Student: The target is a bacterial CARD domain-containing protein: MASIRRLKKDINYLTDEIVQHGLLINLLYQDVEDKVKDILETALEDRKELMQRVCAKKQTKGVYKQIRKDLIEKVDSSFEKLAELTK

The starting nanobody, numbered sequentially along its chain, is: QVQLQESGGGLVQAGGSLRLSCTVSGRTFSNSAMGWFRQAAGKGREFVAAMLVSRGSTYHTDSVKGRFTISKDSAKNTMYLQMNSLKPEDTAVYYCAHPDLDIDGTKVSFSLNWGQGTQVTVSS

Predicted complex (target, then binder):
Amino acid sequence: MASIRRLKKDINYLTDEIVQHGLLINLLYQDVEDKVKDILETALEDRKELMQRVCAKKQTKGVYKQIRKDLIEKVDSSFEKLAELTK
Amino acid sequence: QVQLQESGGGLVQAGGSLRLSCTVSGRTFSNSAMGWFRQAAGKGREFVAAMLVSRGSTYHTDSVKGRFTISKDSAKNTMYLQMNSLKPEDTAVYYCAHPDLDIDGTKVSFSLNWGQGTQVTVSS
Repeated sequence: MASIRRLKKDINYLTDEIVQHGLLINLLYQDVEDKVKDILETALEDRKELMQRVCAKKQTKGVYKQIRKDLIEKVDSSFEKLAELTK
Repeated sequence: QVQLQESGGGLVQAGGSLRLSCTVSGRTFSNSAMGWFRQAAGKGREFVAAMLVSRGSTYHTDSVKGRFTISKDSAKNTMYLQMNSLKPEDTAVYYCAHPDLDIDGTKVSFSLNWGQGTQVTVSS
């Protein structure tokens, strides 16, 4: 219960960090809006998928560990893509 | 439907101070970034300072760091730029900018709104 609640909190927190960073990049750099949009939409779809897996009725052993691993990988990818836009 | 209104510009001697204001109407102030840009005569528009409104994180270009401070008053939907130790090279039209983000499910749309600008002139 505590680890599930913490995992949901981390998914939302890290996704919000990606969104806020994308807003800043779109303000500071010209001609990146479409690329920022694509990155943020991917992050929002990733959040949706991860939350569906966290909230699934039947859970297998180790599923929350795998969800956390996938969260970190997806978040790292999103931040790398955002960083590429800053040159 | 977002509208921005800058005020507080004017003529000031070098070393002086001004405070610019940018009031946002039409949308809530929360969960957005806001920034100040400036354009000197015959030059392109350049970044001055920005903040993430909800988090209070701020960024300043190197030439104004330590002299300019960006801040907010969320109750008034207003962003401020406090400009101290002004130099003649700070002379420009100052614009506020509001990138707005609309999230619908997993879809994102941006809008970028600019104010009309306020002239800052720093005499030597």

Tutor: All the structures and binding changes we discuss are computed predictions, not measurements.

Student: What do S54R in the binder's CDR2 and L101I in its CDR3 do in the first round?

Tutor: Predicted affinity increases, and this becomes the working design. Ser54 only grazes target Gln20, whereas Arg54 rests against it and forms a salt bridge with target Asp16. Ile101 keeps the leucine's contact with target Leu23 but trades Leu40 for Val19. Either mutation could be responsible.

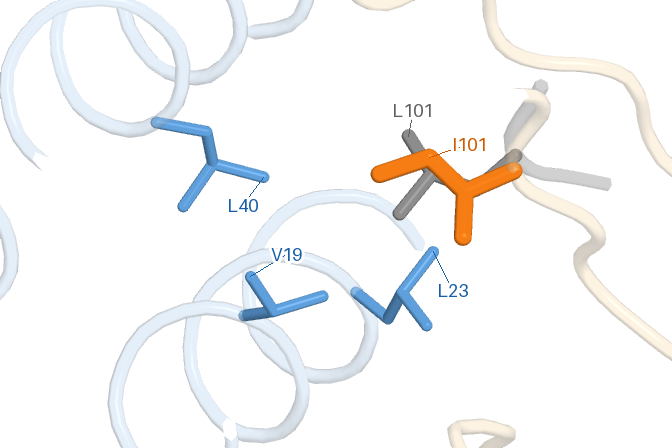
L101I beside target Val19, Leu23 and Leu40, with the old side chain gray, the new one orange and target residues blue. These views use one predicted model apiece and draw its polar contacts as dashes; the text follows the consensus of the predictions, so the two can differ.

Student: What about P99S in CDR3?

Tutor: It is predicted to be advantageous and is kept. Pro99 leans on target Leu27, while serine only brushes Leu23, Asn26 and Leu27. Elsewhere, binder Ala33 gains contact with target Leu23 and Leu27, and binder Arg55 pairs with target Asp16, though binder Ile101 leaves Leu23. Removing the rigid proline ring may let neighboring residues settle against the target.

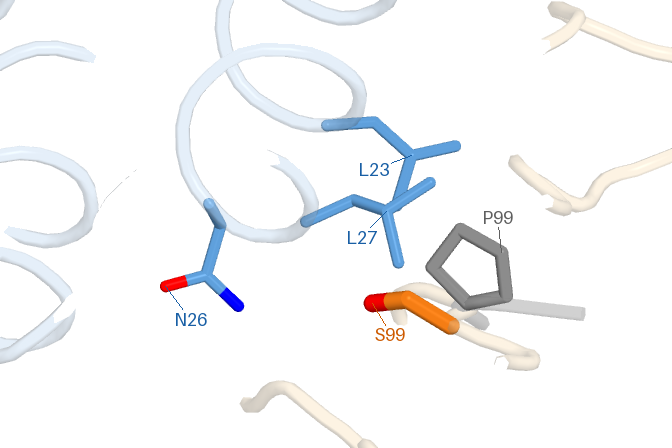
P99S near target Leu23, Asn26 and Leu27.

Student: And the reversion R54S, together with T106V in CDR3?

Tutor: Predicted binding is essentially unchanged, so neither is adopted. Binder residues 54 and 55 both lose their salt bridges to target Asp16, while Ser54 hydrogen-bonds to target Gln20, perhaps compensating. Valine, shaped much like threonine, meets the same target residues, Leu44 and Glu45, so the hydroxyl seems dispensable.

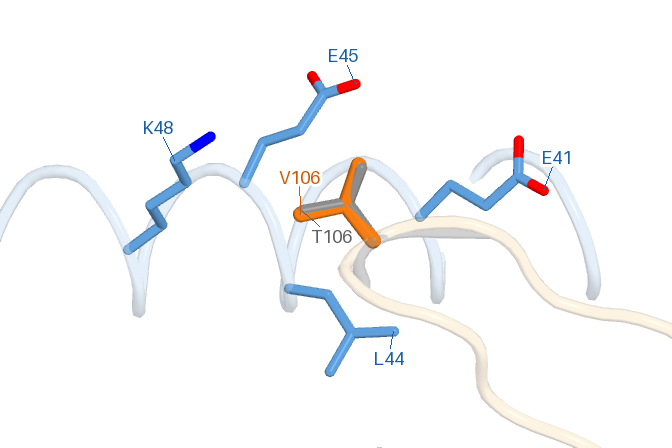
T106V with target Glu41, Leu44, Glu45 and Lys48.

Student: How does A33M in CDR1 fare?

Tutor: It underperforms in silico and is dropped. Ala33 already sits against target Leu23 and Leu27. Methionine also reaches target Leu24, but binder Leu52 loses its contact there. The longer side chain may be displacing a neighbor instead of filling empty space.

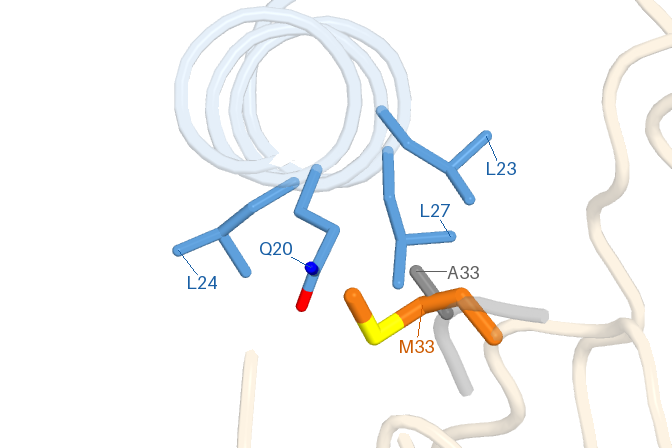
A33M among target Gln20, Leu23, Leu24 and Leu27.

Student: And S32M, one position earlier?

Tutor: It is predicted to be tolerated, but is not kept. Both serine and methionine merely skim target Leu23. Binder Asn31 and Ser99 gain hydrogen bonds to target Gln20 and Asn26, respectively, and binder Ile101 shifts from target Val19 to Leu23, with no net benefit.

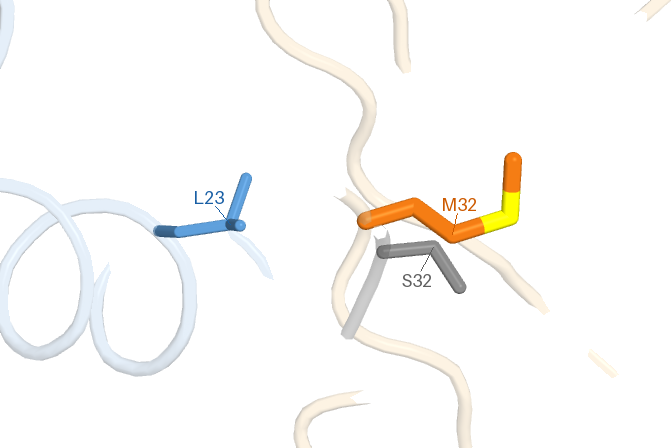
S32M next to target Leu23.

Student: What happens with T106R and V108H, both in CDR3?

Tutor: Predicted affinity decreases sharply, and both are rejected. Thr106 lies against target Leu44 and Glu45, but arginine finds no lasting partner. Val108 contacts target Lys37 and Glu41 and makes a backbone hydrogen bond to Glu41; histidine loses all of this and touches Leu44 instead. This stretch probably needs compact side chains to lie along the target helix, though the round cannot divide the blame.

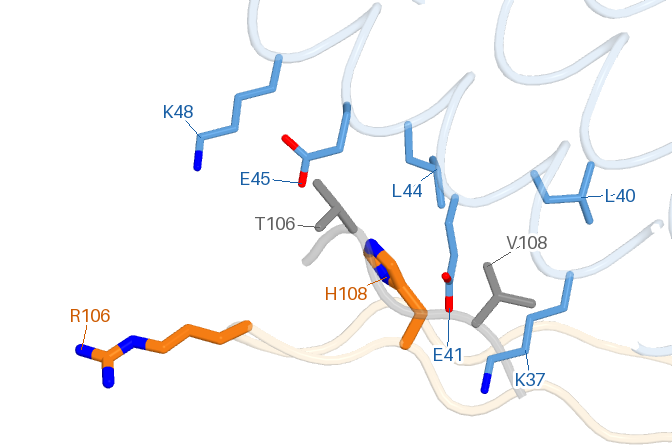
V108H and T106R with target Lys37, Leu40, Glu41, Leu44, Glu45 and Lys48.

Student: What about I101A and F110L in the same loop?

Tutor: Predicted binding is improved, and both enter the working design. Ala101 gives up target Val19 and only grazes Leu23. Leu110 keeps the phenylalanine's contacts with target Glu33, Val36 and Lys37, but not Leu23, Asn26 or Leu40. Meanwhile, binder Ser99 hydrogen-bonds to the backbone of target Leu23, binder Val108 moves from target Lys37 to Leu40, and binder Leu112 reaches target Leu27. Smaller side chains may let the loop seat better, but neither mutation can be credited alone.

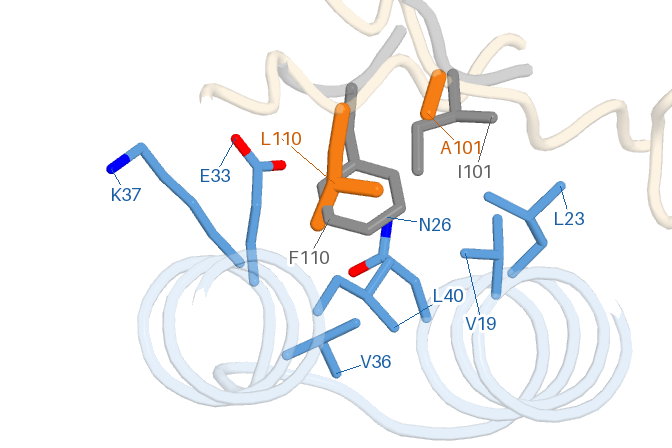
F110L and I101A with target Val19, Leu23, Asn26, Glu33, Val36, Lys37 and Leu40.

Student: How do R55G and Y59H in CDR2 compare with that?

Tutor: They perform about equally in silico and are not adopted. Glycine removes Arg55's salt bridge to target Glu17, and binder Arg54 loses its own to target Asp16. His59 touches target Leu24 as tyrosine does, and binder Leu52 gains contact there. The salt bridges seem to contribute little overall, perhaps because water competes for these charges.

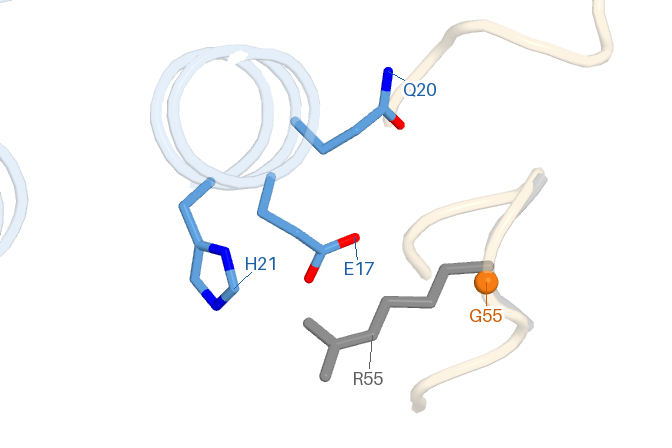
R55G near target Glu17, Gln20 and His21.

Student: And G35A in CDR1 with R55P?

Tutor: The pair is predicted to be tolerated, leaving the working design as it is. Alanine's methyl group meets target Leu27, which glycine hardly reaches, while binder Phe37 loses that contact. Pro55 gives up the salt bridge to target Glu17 and only brushes Gln20. Binder Leu52 gains target His21 and Leu24, so gains and losses may cancel.

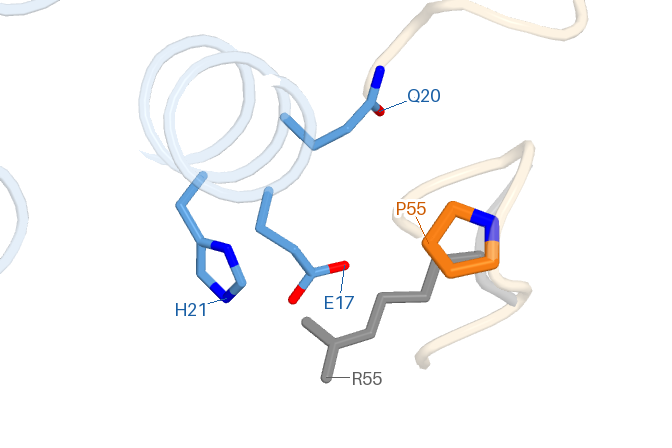
R55P beside target Glu17, Gln20 and His21.

Student: What do R55T and S99A do?

Tutor: Predicted affinity holds steady, and neither is kept. Thr55 is near target Glu17 but has no charge to pair with it. Ala99 still meets target Leu27 while losing the hydrogen bond to Leu23's backbone. Serine's small size may therefore matter more than its hydroxyl.

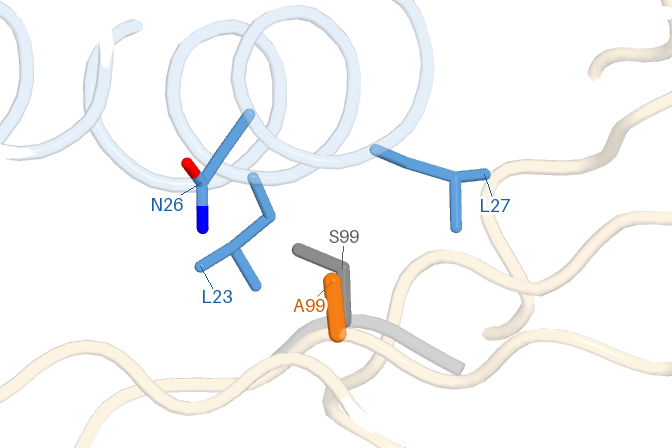
S99A with target Leu23, Asn26 and Leu27.

Student: And R55K alone?

Tutor: Predicted binding is unchanged, so arginine stays. Lysine is also long and positively charged, and it preserves both the contact and the salt bridge with target Glu17.

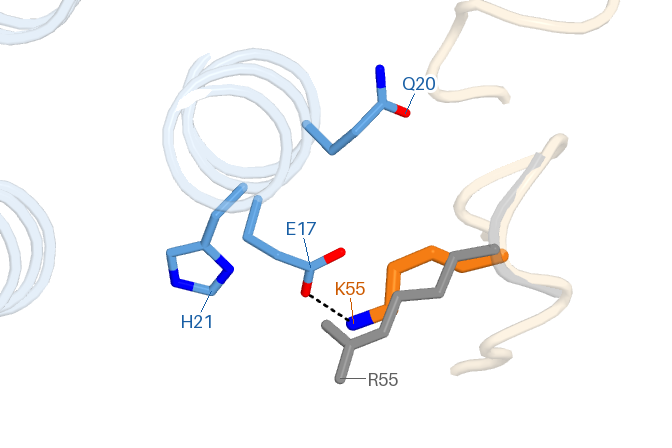
R55K near target Glu17, Gln20 and His21.

Student: What does G35F do?

Tutor: It is predicted to be severely damaging and is discarded. The ring reaches target Leu27, but binder Ser99 loses both that residue and its hydrogen bond to target Leu23, and binder Phe37 leaves target Leu28. Since alanine is accommodated here, the likely problem is bulk that pushes neighbors away.

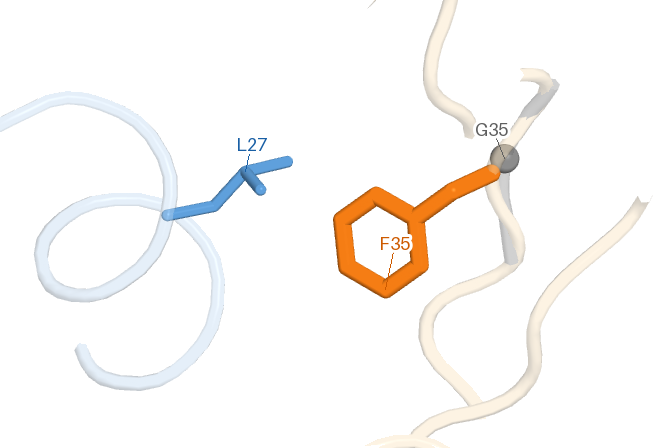
G35F beside target Leu27, with the old binder laid onto the new pose.

Student: How about S32W with S99F?

Tutor: Predicted binding is greatly reduced, so both are dropped. Trp32 only skims target Gln20 and Leu23. Phe99 lies against target Leu23 and Asn26 but loses serine's hydrogen bond and its Leu27 contact. Binder Leu112 and Phe37 also come off target Leu27 and Leu28, respectively. Crowding at 99 is plausible, although the tryptophan may contribute.

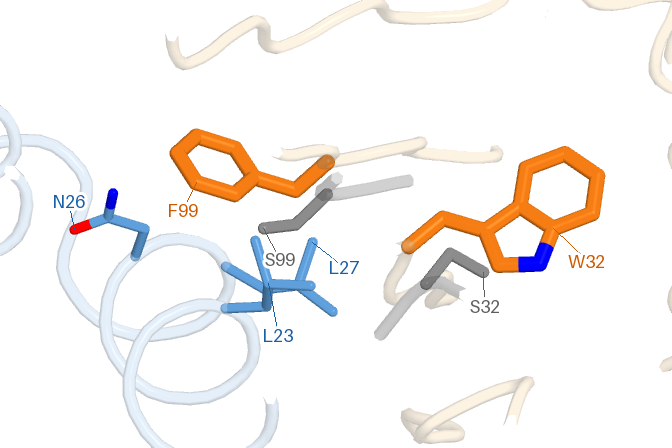
S99F and S32W with target Leu23, Asn26 and Leu27.

Student: And Y59R in CDR2 with K107R in CDR3?

Tutor: They match the working design in silico and are not carried forward. Arg59 keeps tyrosine's contact with target Leu24, possibly through its hydrocarbon stem. At 107, lysine and arginine alike make only glancing contact with target Glu41.

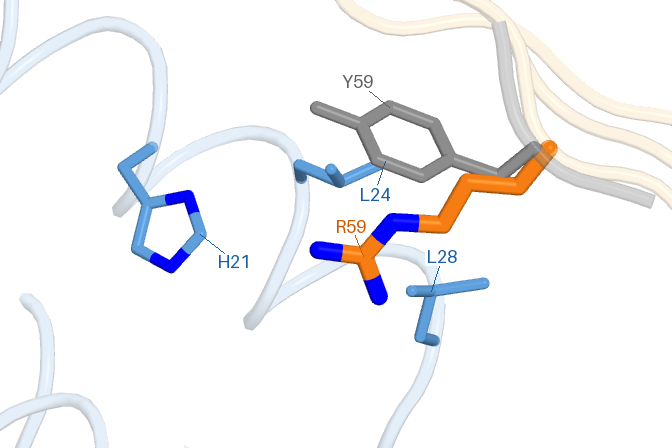
Y59R near target His21, Leu24 and Leu28.

Student: What about S30R in CDR1 with S99N?

Tutor: Predicted affinity stays about level, and neither is adopted. Residue 30 has no stable target partner either way. Asn99 touches target Leu23, Asn26 and Leu27, hydrogen-bonding to Asn26 instead of Leu23's backbone. A modest polar side chain apparently fits, although binder Phe37 loses target Leu28.

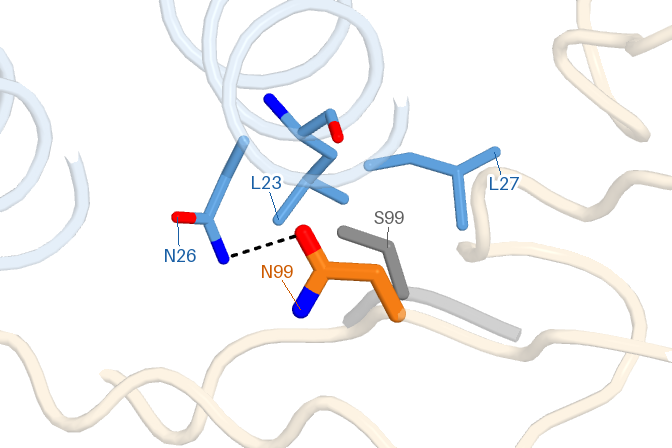
S99N among target Leu23, Asn26 and Leu27.

Student: What if R55K comes with Y59A?

Tutor: That is predicted to be tolerated, without replacing the working design. Lys55 now pairs with target Asp16 as well as Glu17, and touches Gln20. Ala59 no longer reaches target Leu24, but binder Leu52 picks up that contact, which may cover for the missing ring.

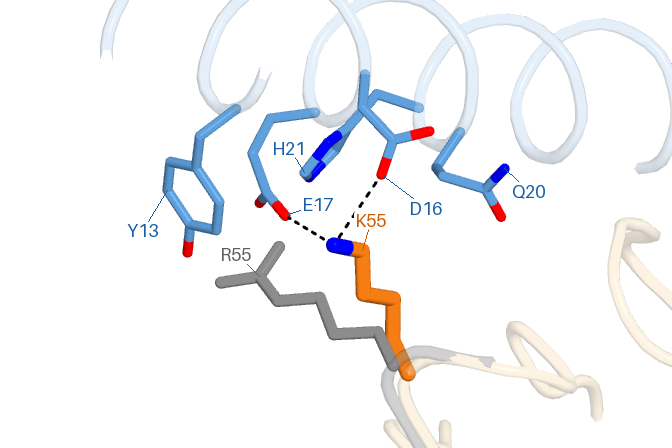
R55K with target Tyr13, Asp16, Glu17, Gln20 and His21.

Student: And R54N with Y59D?

Tutor: Predicted binding is about the same, and neither is kept. Asn54 loses the salt bridge to target Asp16, Asp59 loses target Leu24, and binder Phe37 leaves target Leu28. The contacts do not explain why these losses cost so little.

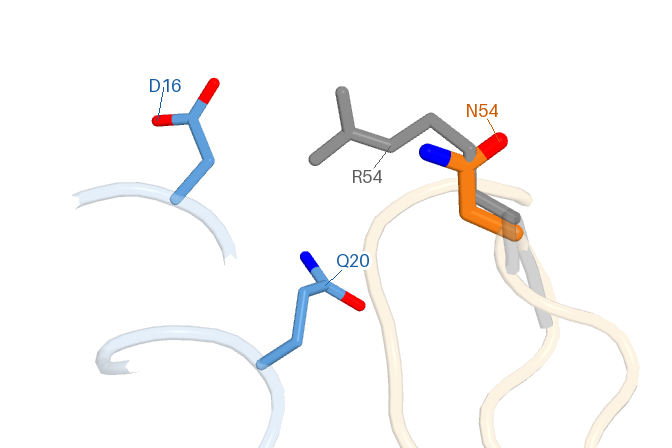
R54N beside target Asp16 and Gln20.

Student: How does V108K in CDR3 fare?

Tutor: It underperforms badly in silico, so valine stays. Val108 nestles against target Leu40 and Glu41, with a backbone hydrogen bond to Glu41. Lysine loses that grip and only grazes target Lys37 and Glu41. Binder Ile103 and Thr106 also lose target Val19 and Leu44, respectively. This single mutation suggests that valine anchors the loop in a way a long, charged side chain cannot, even beside a glutamate.

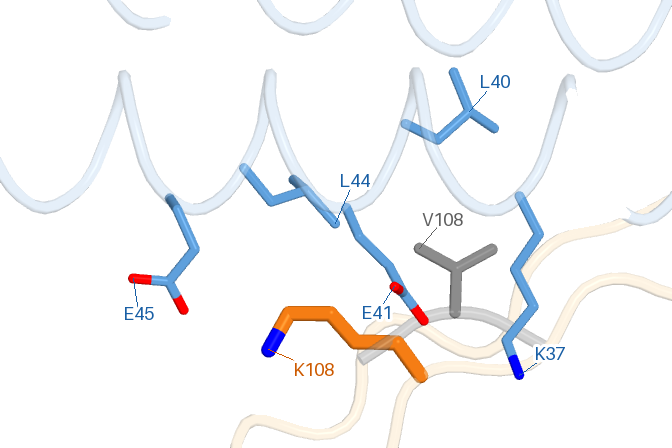
V108K with target Lys37, Leu40, Glu41, Leu44 and Glu45.

Student: And S109K, next door?

Tutor: Predicted affinity barely moves, and the mutation is not kept. Neither side chain makes a lasting target contact, so this position probably faces solvent, where a charge is easily accommodated.

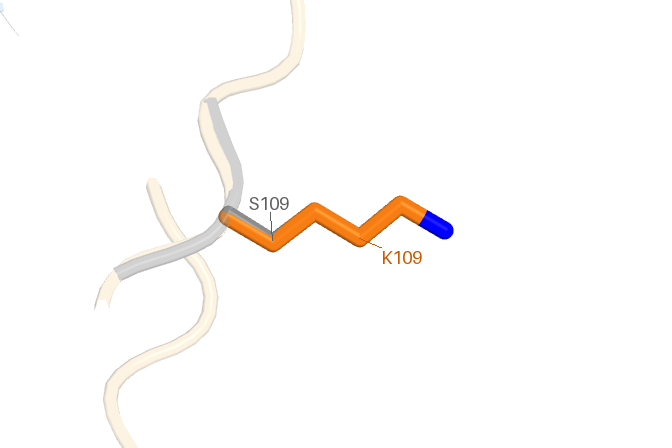
S109K, with no target residue close enough to be drawn.

Student: Which design is best overall?

Tutor: The one carrying S54R, P99S, L101A (by way of isoleucine) and F110L, which far outperforms the starting nanobody in silico and has a confidently predicted interface: QVQLQESGGGLVQAGGSLRLSCTVSGRTFSNSAMGWFRQAAGKGREFVAAMLVRRGSTYHTDSVKGRFTISKDSAKNTMYLQMNSLKPEDTAVYYCAHSDADIDGTKVSLSLNWGQGTQVTVSS

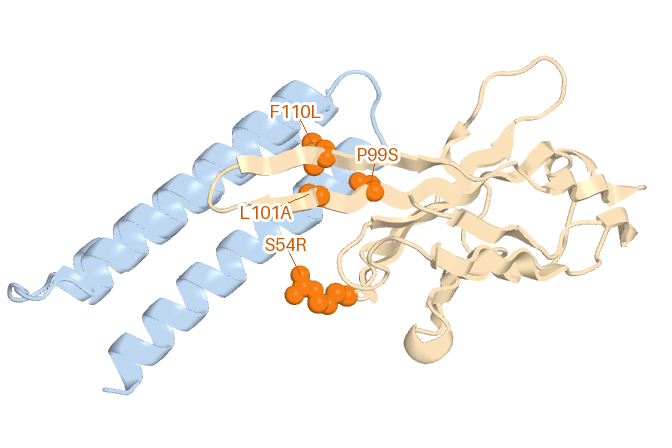
The final complex, with the target pale blue, the binder pale orange and side chains that differ from the start as orange spheres.

Student: So what does this target want from a binder?

Tutor: The predictions favor a close, largely hydrophobic fit to its helices. Target Leu23, Leu24, Leu27 and Leu28 form a patch covered by binder Ala33, Ser99 and Leu112, with framework Phe37 and Phe47. Small residues suit its center: alanine at 33, glycine or alanine at 35, and serine rather than proline at 99, where alanine and asparagine also appear acceptable.

Along target residues 33 to 45, the predictions favor compact, uncharged CDR3 side chains: threonine or valine at 106, valine at 108 with its backbone hydrogen bond, and leucine at 110 together with alanine at 101. Binder Ile103 spans target Val19 and Leu44.

Binder Arg54 and Arg55 complement target Asp16 and Glu17 but appear replaceable, as does binder Tyr59. What the predictions disfavor is bulk at binder positions 33 and 35, and probably 99, and lysine at 108, alongside the pairing of Arg106 with His108.